# Nanobody mutations at the surface of AF_1724

The target is AF_1724, an uncharacterized protein from *Archaeoglobus fulgidus*, and the sequence used may represent one domain of it.

Target sequence: MEEKFRNCILGLAVGDALGMPVEGLSIENIRQLYGEVRDFLPSPYGDLNAGEWTDDTEQMVVLAESILETVYFDPENFAERLKRWFLETNSRRIGPSSTKAISNLMRGVHWTRAGVFSDTCGAAMRVAPIGLVYHFSLNLVERYAEISARVTHTGTAAIGGAVAVAVAIACNVLDFSDEEMLEEVLRRVEAYDNLLAEKIRYANEISDRDVEYAVEKLGNSISSLDVVPMAFYSYFAGKDFEESLIKAVNAGGDADSIAAICGAIKGAKGFAIPERWLEGLKDREFLEELATKLYELHMRIVKLT

The site lies mostly on helices, with some neighboring loop residues. The binder is a 119-residue nanobody (VHH).

Starting sequence: QVQLQESGGGLVQAGGSLRLSCAASGFISQSDAMGWYRQAPGKEREFVANISDGGDTYYADSVKGRFTISRDNAKNTVYLQMNSLKPEDTAVYYCAAMYTEGETYTEYWGQGTQVTVSS

Co-folded model of the target and the binder:
């Protein structure tokens, strides 16, 4: 179980760092510049070195530290930590929906009203700690994922995307089969956004097709309607962690979020992360310690209940 | 269009105090938050303090308890009271204003004021 927590957190960061250099590129652009991305690369903009991650991993850390402090998810605590993070981060890659929502929080708008009507994937990309810590109750995982999304996003695909990712992670920690996990995910996501549920189901159905076909059918924009289904496609299409992440990164578009989410779900299943990626990952020891703290928190909660 | 003018920097002995001011001209009454950042030679710019339009204050751990941020809306001015100064506080201090209009988010920055704390 602890290894699944570790591989989920590390897998998210590895995916983020792998996708970071090709964010915004098409499959064709990636082919022309790199052939196939298989390892960490520095940013072409000079803002990040090879193996460094972005706001995806940073916001996941913010959420993790919030629940480590409060034990159960507290949206007021998370909102306060997001504001502090926004003020302190040197990241230049914060999405416009997250920026607007945090700006609302800075104006004193209560977290129940600060979120923006947007379907961008910022809520889904950070949600992993909820799926890990609260995996003992899929209903609680769903509720906390929804509330965590609403702090910044009110779009139904954004909320449904956060639920999908958190539930998938929880199911994988519980050793559900892929079929059982998908069933739980679809059943819950349908209540939020039916198109997202349909695209996630289709991502499984086309898992034997290549990445170019999947991007054509599912999309690779920053929308949760594209990112979340593409992450599920990559998860199903790869037979191990490495294959899934290579497919996710080479999808292009919002590649760092697709790969971060794929890496989290694949890692939660217990797939081993290639050592060469762990050796090159920025702040690996910090992320391993974070995963251990989340595991210890989970064990503490289960003891009390 | 929005201009931020810092003042109050200078040389002070360790343990001393300074008060920085940042006067905003233009449409500052609608800013979401105003605050202070600092940059020492060879280091990245780091967060110091912020006061939101909602009235909340935020401080970096390194300055908490020693620095106090405040706002005078009538003068469109934000202040940073810096007490118990240490040589490690030596930096150029920048005022920043965060502003959102519709869907557009904009940050405005002052030119900076030098603070030097001698040991």
């Amino acid at each position: 179980m602890e290894e699944k927590f570790r591989n989920c957190i590390l897998g998210l960061a590895v995916g983020d760092a792998l996708g970071m250099p090709v964010e915004g590129l098409s499959i064709e652009n990636i082919r022309q510049l790199y052939g196939e991305v298989r390892d960490f690369l520095p940013s072409p903009y000079g803002d990040l070195n090879a193996g460094e991650w972005t706001d995806d991993t940073e916001q996941m850390v913010v959420l993790a530290e919030s629940i480590l402090e409060t034990v159960y998810f507290d949206p007021e605590n998370f909102a306060e930590r997001l504001k502090r993070w926004f003020l302190e981060t040197n990241s230049r890659r914060i999405g416009p929906s997250s920026t607007k929502a945090i700006s609302n929080l800075m104006r004193g708008v209560h977290w129940t009203r600060a979120g923006v009507f947007s379907d961008t994937c910022g809520a889904a990309m950070r949600v992993a700690p909820i799926g890990l810590v609260y995996h003992f109750s899929l209903n609680l995982v769903e509720r906390y994922a929804e509330i965590s999304a609403r702090v910044t996003h009110t779009g139904t695909a954004a909320i449904g995307g956060a639920v999908a990712v958190a539930v998938a992670i929880a199911c994988n920690v519980l050793d559900f089969s892929d079929e059982e996990m998908l069933e739980e995910v679809l059943r819950r996501v349908e209540a939020y956004d039916n198109l997202l549920a349909e695209k996630i189901r289709y991502a499984n159905e086309i898992s034997d097709r290549d990445v170019e076909y999947a991007v054509e059918k599912l999309g690779n924009s920053i929308s949760s309607l594209d990112v979340v289904p593409m992450a599920f496609y990559s998860y199903f299409a790869g037979k191990d962690f490495e294959e899934s992440l290579i497919k996710a990164v080479n999808a292009g578009g919002d590649a760092d979020s697709i790969a971060a989410i794929c890496g989290a779900i694949k890692g939660a299943k217990g797939f081993a992360i290639p050592e060469r990626w762990l050796e090159g990952l920025k702040d690996r020891e910090f992320l391993e310690e974070l995963a251990t703290k989340l595991y210890e928190l989970h064990m503490r909660i289960v003891k009390l209940t | 269009q929005v201009q931020l003018q810092e003042s109050g920097g200078g040389l002070v002995q360790a343990g001393g105090s300074l008060r920085l001011s940042c006067a905003a001209s233009g449409f500052i009454s609608q800013s979401d938050a105003m605050g202070w950042y600092r940059q020492a030679p060879g280091k990245e710019r780091e967060f110091v303090a912020n006061i939101s339009d909602g009235g909340d204050t935020y401080y970096a751990d390194s300055v908490k308890g020693r620095f106090t941020i405040s706002r005078d809306n009538a003068k469109n001015t934000v202040y940073l009271q810096m007490n118990s100064l240490k040589p490690e506080d030596t930096a150029v201090y920048y005022c920043a204003a965060m502003y959102t209009e519709g869907e557009t988010y904009t940050e405005y920055w002052g030119q900076g004021t030098q603070v030097t704390v001698s040991s």

Residues are numbered sequentially along each chain, not by an antibody scheme. On the target, the site combines hydrophobic Phe86, Leu87 and Met106 with charged Glu80, Lys83, Arg84, Lys100 and Arg107.

All structures and binding effects described here are computed, and none is measured. Each mutant is compared with the parent sequence, meaning the best design up to that point.

## Y59R

Binder Tyr59, in CDR2, hydrogen-bonds through its backbone to target Arg84. What would you expect Y59R to do to the strength of binding, if anything?

Result: Probably nothing. Predicted binding is about the same, and the parent sequence stays. Arg59 keeps the hydrogen bond, which suggests that the backbone matters more here than the side chain.

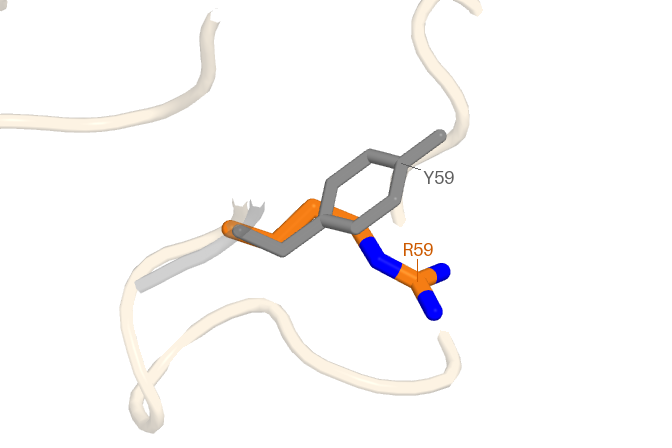
Y59R is shown with the old side chain in gray and the new one in orange; target residues are blue in close-ups, though none is near enough to appear here. These views use one predicted model apiece and draw its polar contacts as dashes; only those that persist from model to model count as bonds in the text.

## E103I

Binder Glu103, in CDR3, only grazes target Lys100. Where does the E103I mutant land relative to the parent sequence?

Result: Below it in predicted binding, so it is dropped. Ile103 makes just as little contact with target Lys100. Elsewhere, binder Asp32 loses its hydrogen bond to target Ser103, while binder Glu107 gains a salt bridge to target Arg92. These mixed changes do not clearly explain the decline.

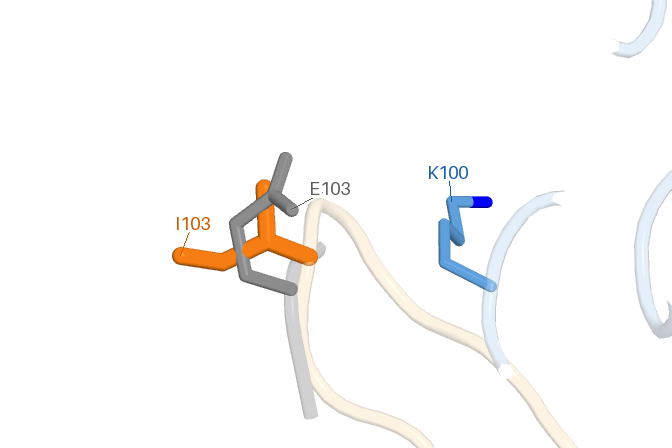
E103I is shown with target Lys100.

## D32Y

Binder Asp32, in CDR1, hydrogen-bonds to target Ser103 and lies against target Arg107, forming a salt bridge. Does D32Y weaken binding?

Result: No, predicted binding looks unaffected, and the parent sequence stays. Tyr32 has no lasting contact with the target. New packing elsewhere may offset the loss, as binder Met98 meets target Leu87 and binder Glu103 settles against target Lys100.

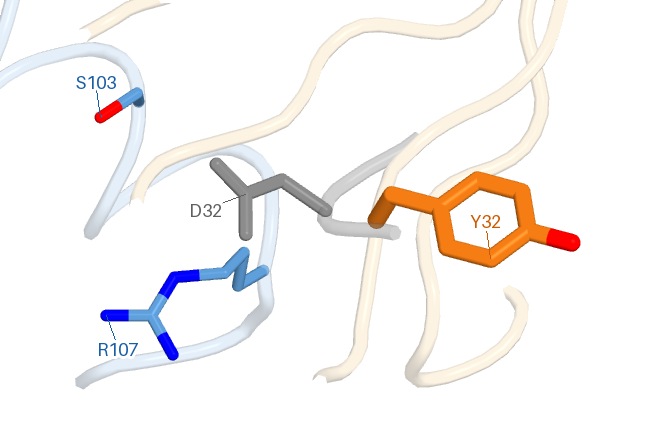
D32Y is shown with target Ser103 and Arg107.

## E103M

Binder Glu103 sits at the edge of the interface, just brushing target Lys100. Does E103M weaken the interaction between the binder and the target?

Result: No, the modelled interaction tightens, and E103M joins the parent sequence. Met103 packs against target Pro96, Lys100 and Val116. Its flexible, unbranched side chain probably reaches a nonpolar patch that suits charged glutamate poorly and that the shorter, branched isoleucine misses. Hydrophobicity alone appears insufficient.

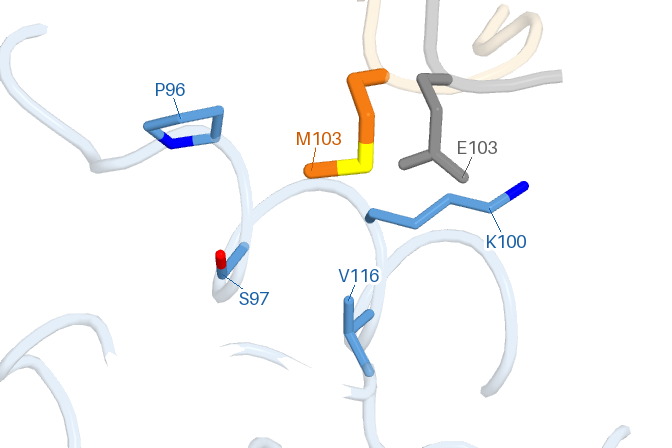
E103M is shown with target Pro96, Ser97, Lys100 and Val116.

## N50F

Binder Asn50, in CDR2, rests against target Leu87. Is the N50F mutant worth synthesizing if the goal is tighter binding?

Result: No, it is predicted to bind far worse and is set aside. Phe50 touches both Leu87 and Met106 of the target, but binder Asp32 loses its hold on target Ser103. The ring probably crowds the interface and shifts its neighbors, so an added contact need not be a gain.

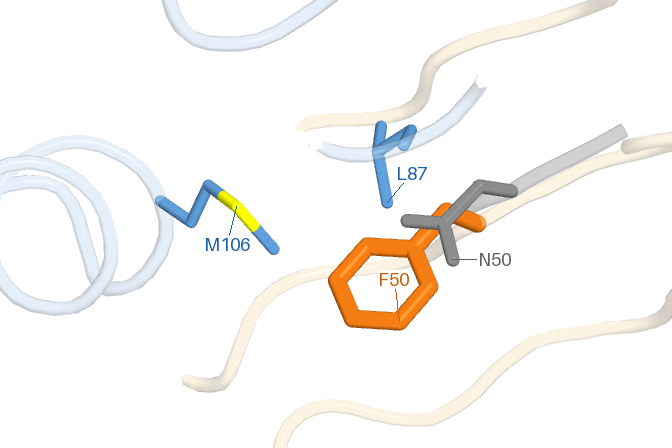
N50F is shown with target Leu87 and Met106.

## Y105W

Binder Tyr105, in CDR3, lies against target Phe86 and Thr99. Which direction does binding move with Y105W?

Result: Downward in the prediction, so Tyr105 stays. The nanobody docks differently, with Trp105 against target Val71, Tyr72, Tyr134, Phe136, Leu140 and Ile301. The larger ring may not fit the space that tyrosine occupies, although contacts in another pose cannot establish this.

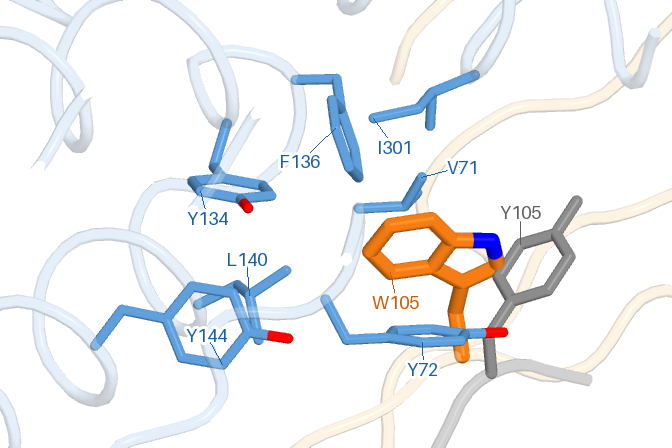
Y105W is shown with the old binder laid onto the new pose, near target Val71, Tyr72, Tyr134, Phe136, Leu140, Tyr144 and Ile301.

## N50T

Binder Asn50 places a polar amide side chain beside target Leu87. What effect, if any, would you expect N50T to have on binding strength?

Result: Probably none. The computed outcome is about level, and the parent sequence is unchanged. Thr50 still contacts target Leu87, and its similar size and partly polar character may make it an even trade for asparagine.

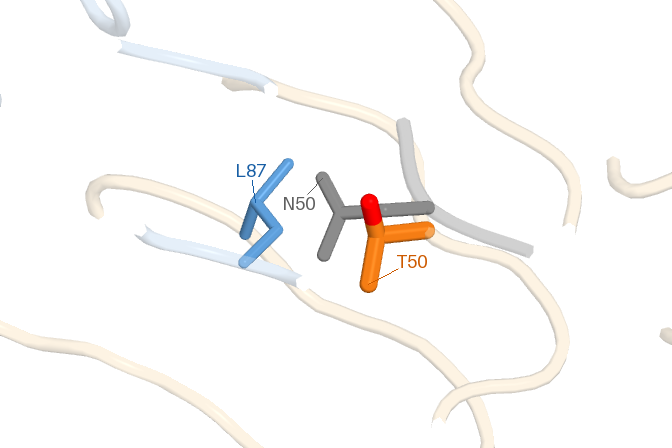
N50T is shown with target Leu87.

## N50A

The parent sequence still has Asn50 in contact with target Leu87. Where does the N50A mutant land relative to it?

Result: Far above it in predicted binding, and N50A is carried forward alongside E103M. Ala50 keeps the contact with target Leu87, while binder Met103 loses target Val116, so the contacts alone do not explain the gain. One reading is that space here is tight and nonpolar: a methyl group fits without burying the polar atoms of asparagine or threonine, whereas phenylalanine is too large.

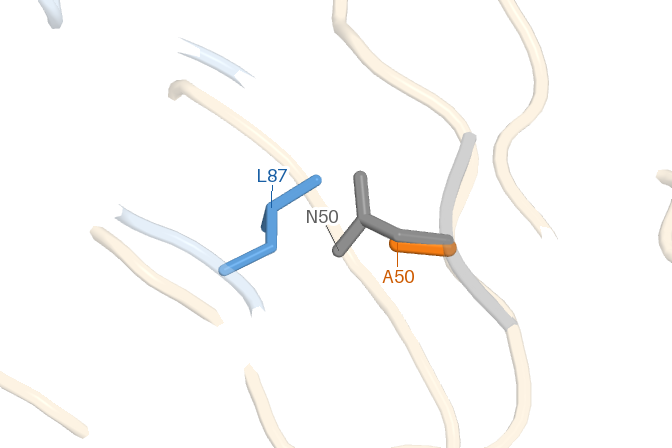
N50A is shown with target Leu87.

## Y58D

Binder Tyr58, in CDR2, hydrogen-bonds to target Glu80 and Lys83, and packs against both as well as target Arg84 and Leu87. Does Y58D weaken binding?

Result: Yes, predicted binding falls sharply, and the mutation is dropped. The nanobody adopts another pose, in which Asp58 forms a salt bridge with target Arg150. At the original site, aspartate would remove the ring's broad packing and bring negative charge toward target Glu80, either of which could disfavor that pose.

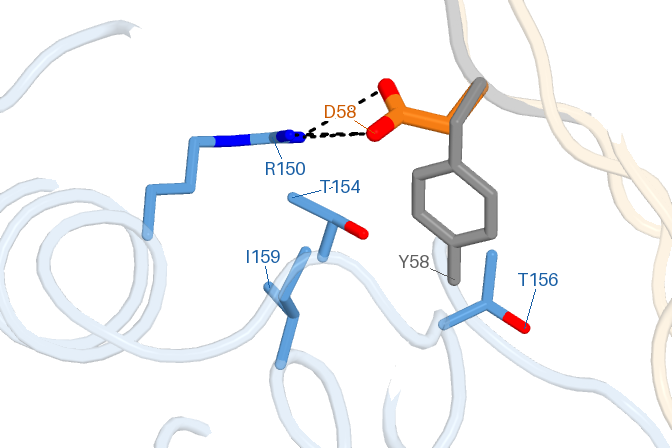
Y58D is shown with the old binder laid onto the new pose, near target Arg150, Thr154, Thr156 and Ile159.

## D53S

Binder Asp53, in CDR2, shares a backbone-to-backbone hydrogen bond with target Met106 and leans on target Arg107. Does D53S weaken the interaction between the binder and the target?

Result: Yes, it greatly weakens the modelled interaction, so Asp53 stays. The pose changes, leaving Ser53 in only faint contact with target Leu195. Serine could make the same backbone bond, so the aspartate side chain probably matters, perhaps by shaping the loop or complementing the charge of target Arg107.

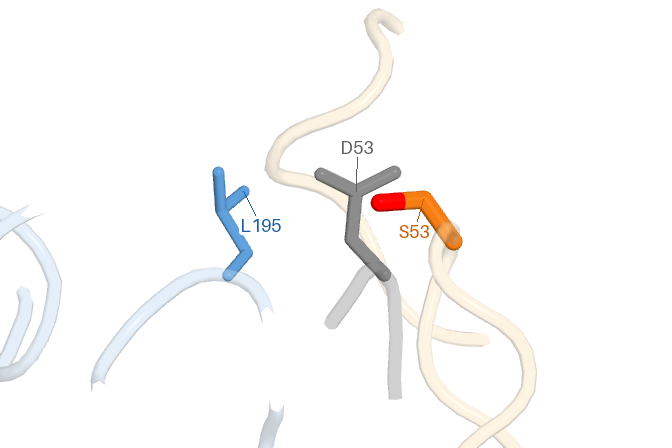
D53S is shown with the old binder laid onto the new pose, near target Leu195.

## Y58M

Binder Tyr58 spans target Glu80, Lys83, Arg84 and Leu87, with hydrogen bonds to the first two. Is the Y58M mutant worth making for tighter binding?

Result: No, it is expected to bind far worse and is not kept. Met58 still packs against target Lys83 and Leu87, but the hydrogen bonds and the packing with target Glu80 and Arg84 disappear. Together with Y58D, this suggests that the position needs tyrosine's combination of a broad ring and a hydroxyl group.

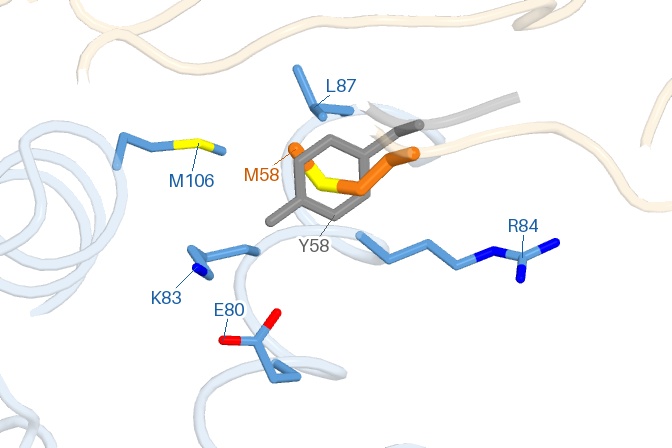
Y58M is shown with target Glu80, Lys83, Arg84, Leu87 and Met106.

## S52N

Binder Ser52, in CDR2, touches target Met106 and hydrogen-bonds to its backbone. Which way does binding move with S52N?

Result: Downward, by prediction, and the parent sequence stays. Asn52 keeps the hydrogen bond but loses the packing, and neighboring binder Asp53 loses its contacts with target Met106 and Arg107. The longer polar side chain may push this part of the loop away from the target.

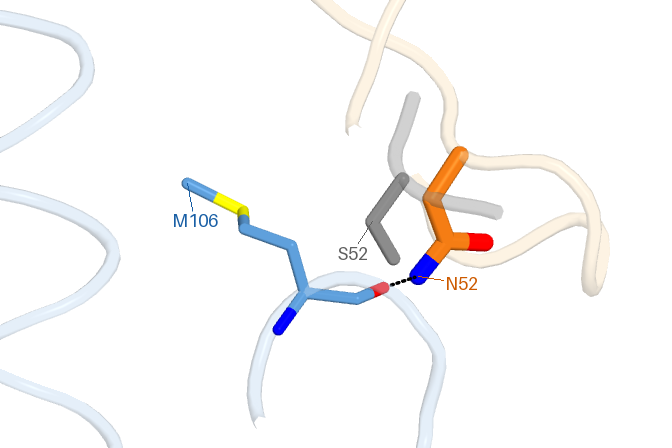
S52N is shown with target Met106.

## S52V

Binder Ser52 offers its hydroxyl to the backbone of target Met106 while resting against that residue. What would you expect S52V to do to binding strength, if anything?

Result: Probably strengthen it slightly. With this small predicted gain, S52V enters the parent sequence. Val52 gives up the hydrogen bond but still packs against target Met106, and the other contacts hold. A compact nonpolar side chain may suit methionine just well enough to outweigh the lost bond.

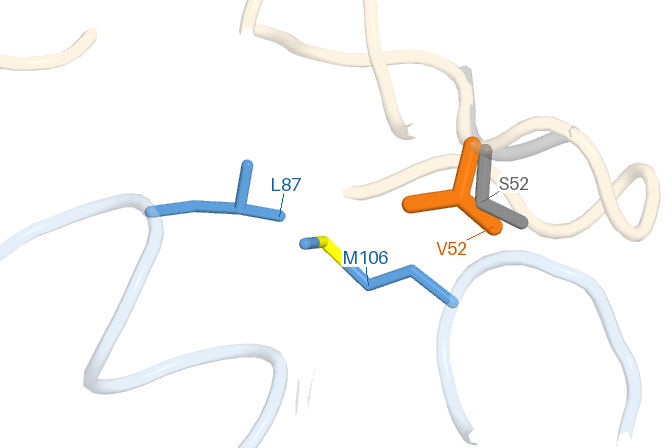
S52V is shown with target Leu87 and Met106.

## V52M

Binder Val52 now sits against target Met106. Where does the V52M mutant land relative to the parent sequence?

Result: Below it in computed binding, so Val52 stays. Met52 reaches target Leu87 as well as Met106, but binder Tyr58 no longer packs against target Glu80. The extra length probably crowds the area and disturbs that tyrosine.

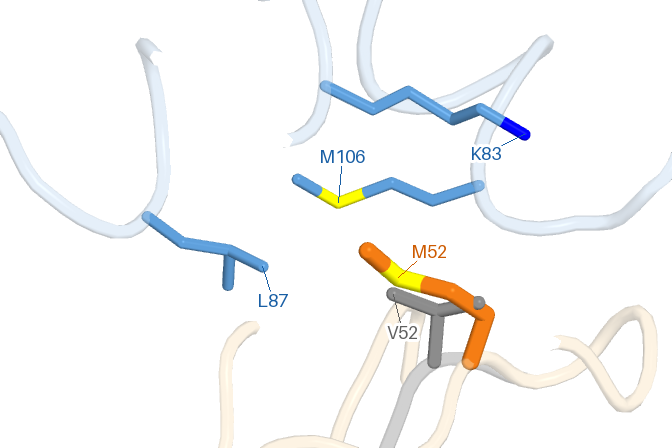
V52M is shown with target Lys83, Leu87 and Met106.

## The final design

The best design is N50A/S52V/E103M. It is predicted to bind far better than the starting sequence, and its interface is modelled with confidence.

Final sequence: QVQLQESGGGLVQAGGSLRLSCAASGFISQSDAMGWYRQAPGKEREFVAAIVDGGDTYYADSVKGRFTISRDNAKNTVYLQMNSLKPEDTAVYYCAAMYTEGMTYTEYWGQGTQVTVSS

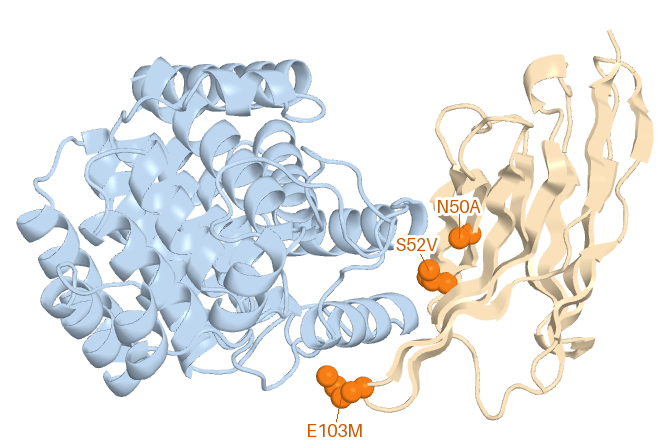
The final complex is shown with the target in pale blue, the binder in pale orange and the N50A/S52V/E103M side chains as orange spheres.

## What this target wants from a binder

The predictions favor a binder whose CDR2 fits closely over target Leu87 and Met106. Small nonpolar side chains do best here: alanine at binder position 50 brings a large predicted gain, and valine at 52 a slight one. Binder Tyr58 appears to anchor the interface through ring packing and hydrogen bonds to target Glu80 and Lys83, while binder Asp53 is favored beside target Met106 and Arg107.

In CDR3, the predictions favor a long, flexible, nonpolar methionine at 103 to reach target Pro96 and Lys100, and tyrosine at 105 against target Phe86 and Thr99. Binder framework residues Tyr37, Glu44, Phe47 and Asp61 also contact the target, but their importance is untested. Binder positions 32 and 59 each tolerate the one replacement tried.

The changes to avoid in the binder are a bulky ring at 50, longer side chains at 52, serine at 53, loss of tyrosine at 58, isoleucine at 103 and tryptophan at 105. Overall, the predictions favor side chains sized to the available space over those that simply touch more of the target.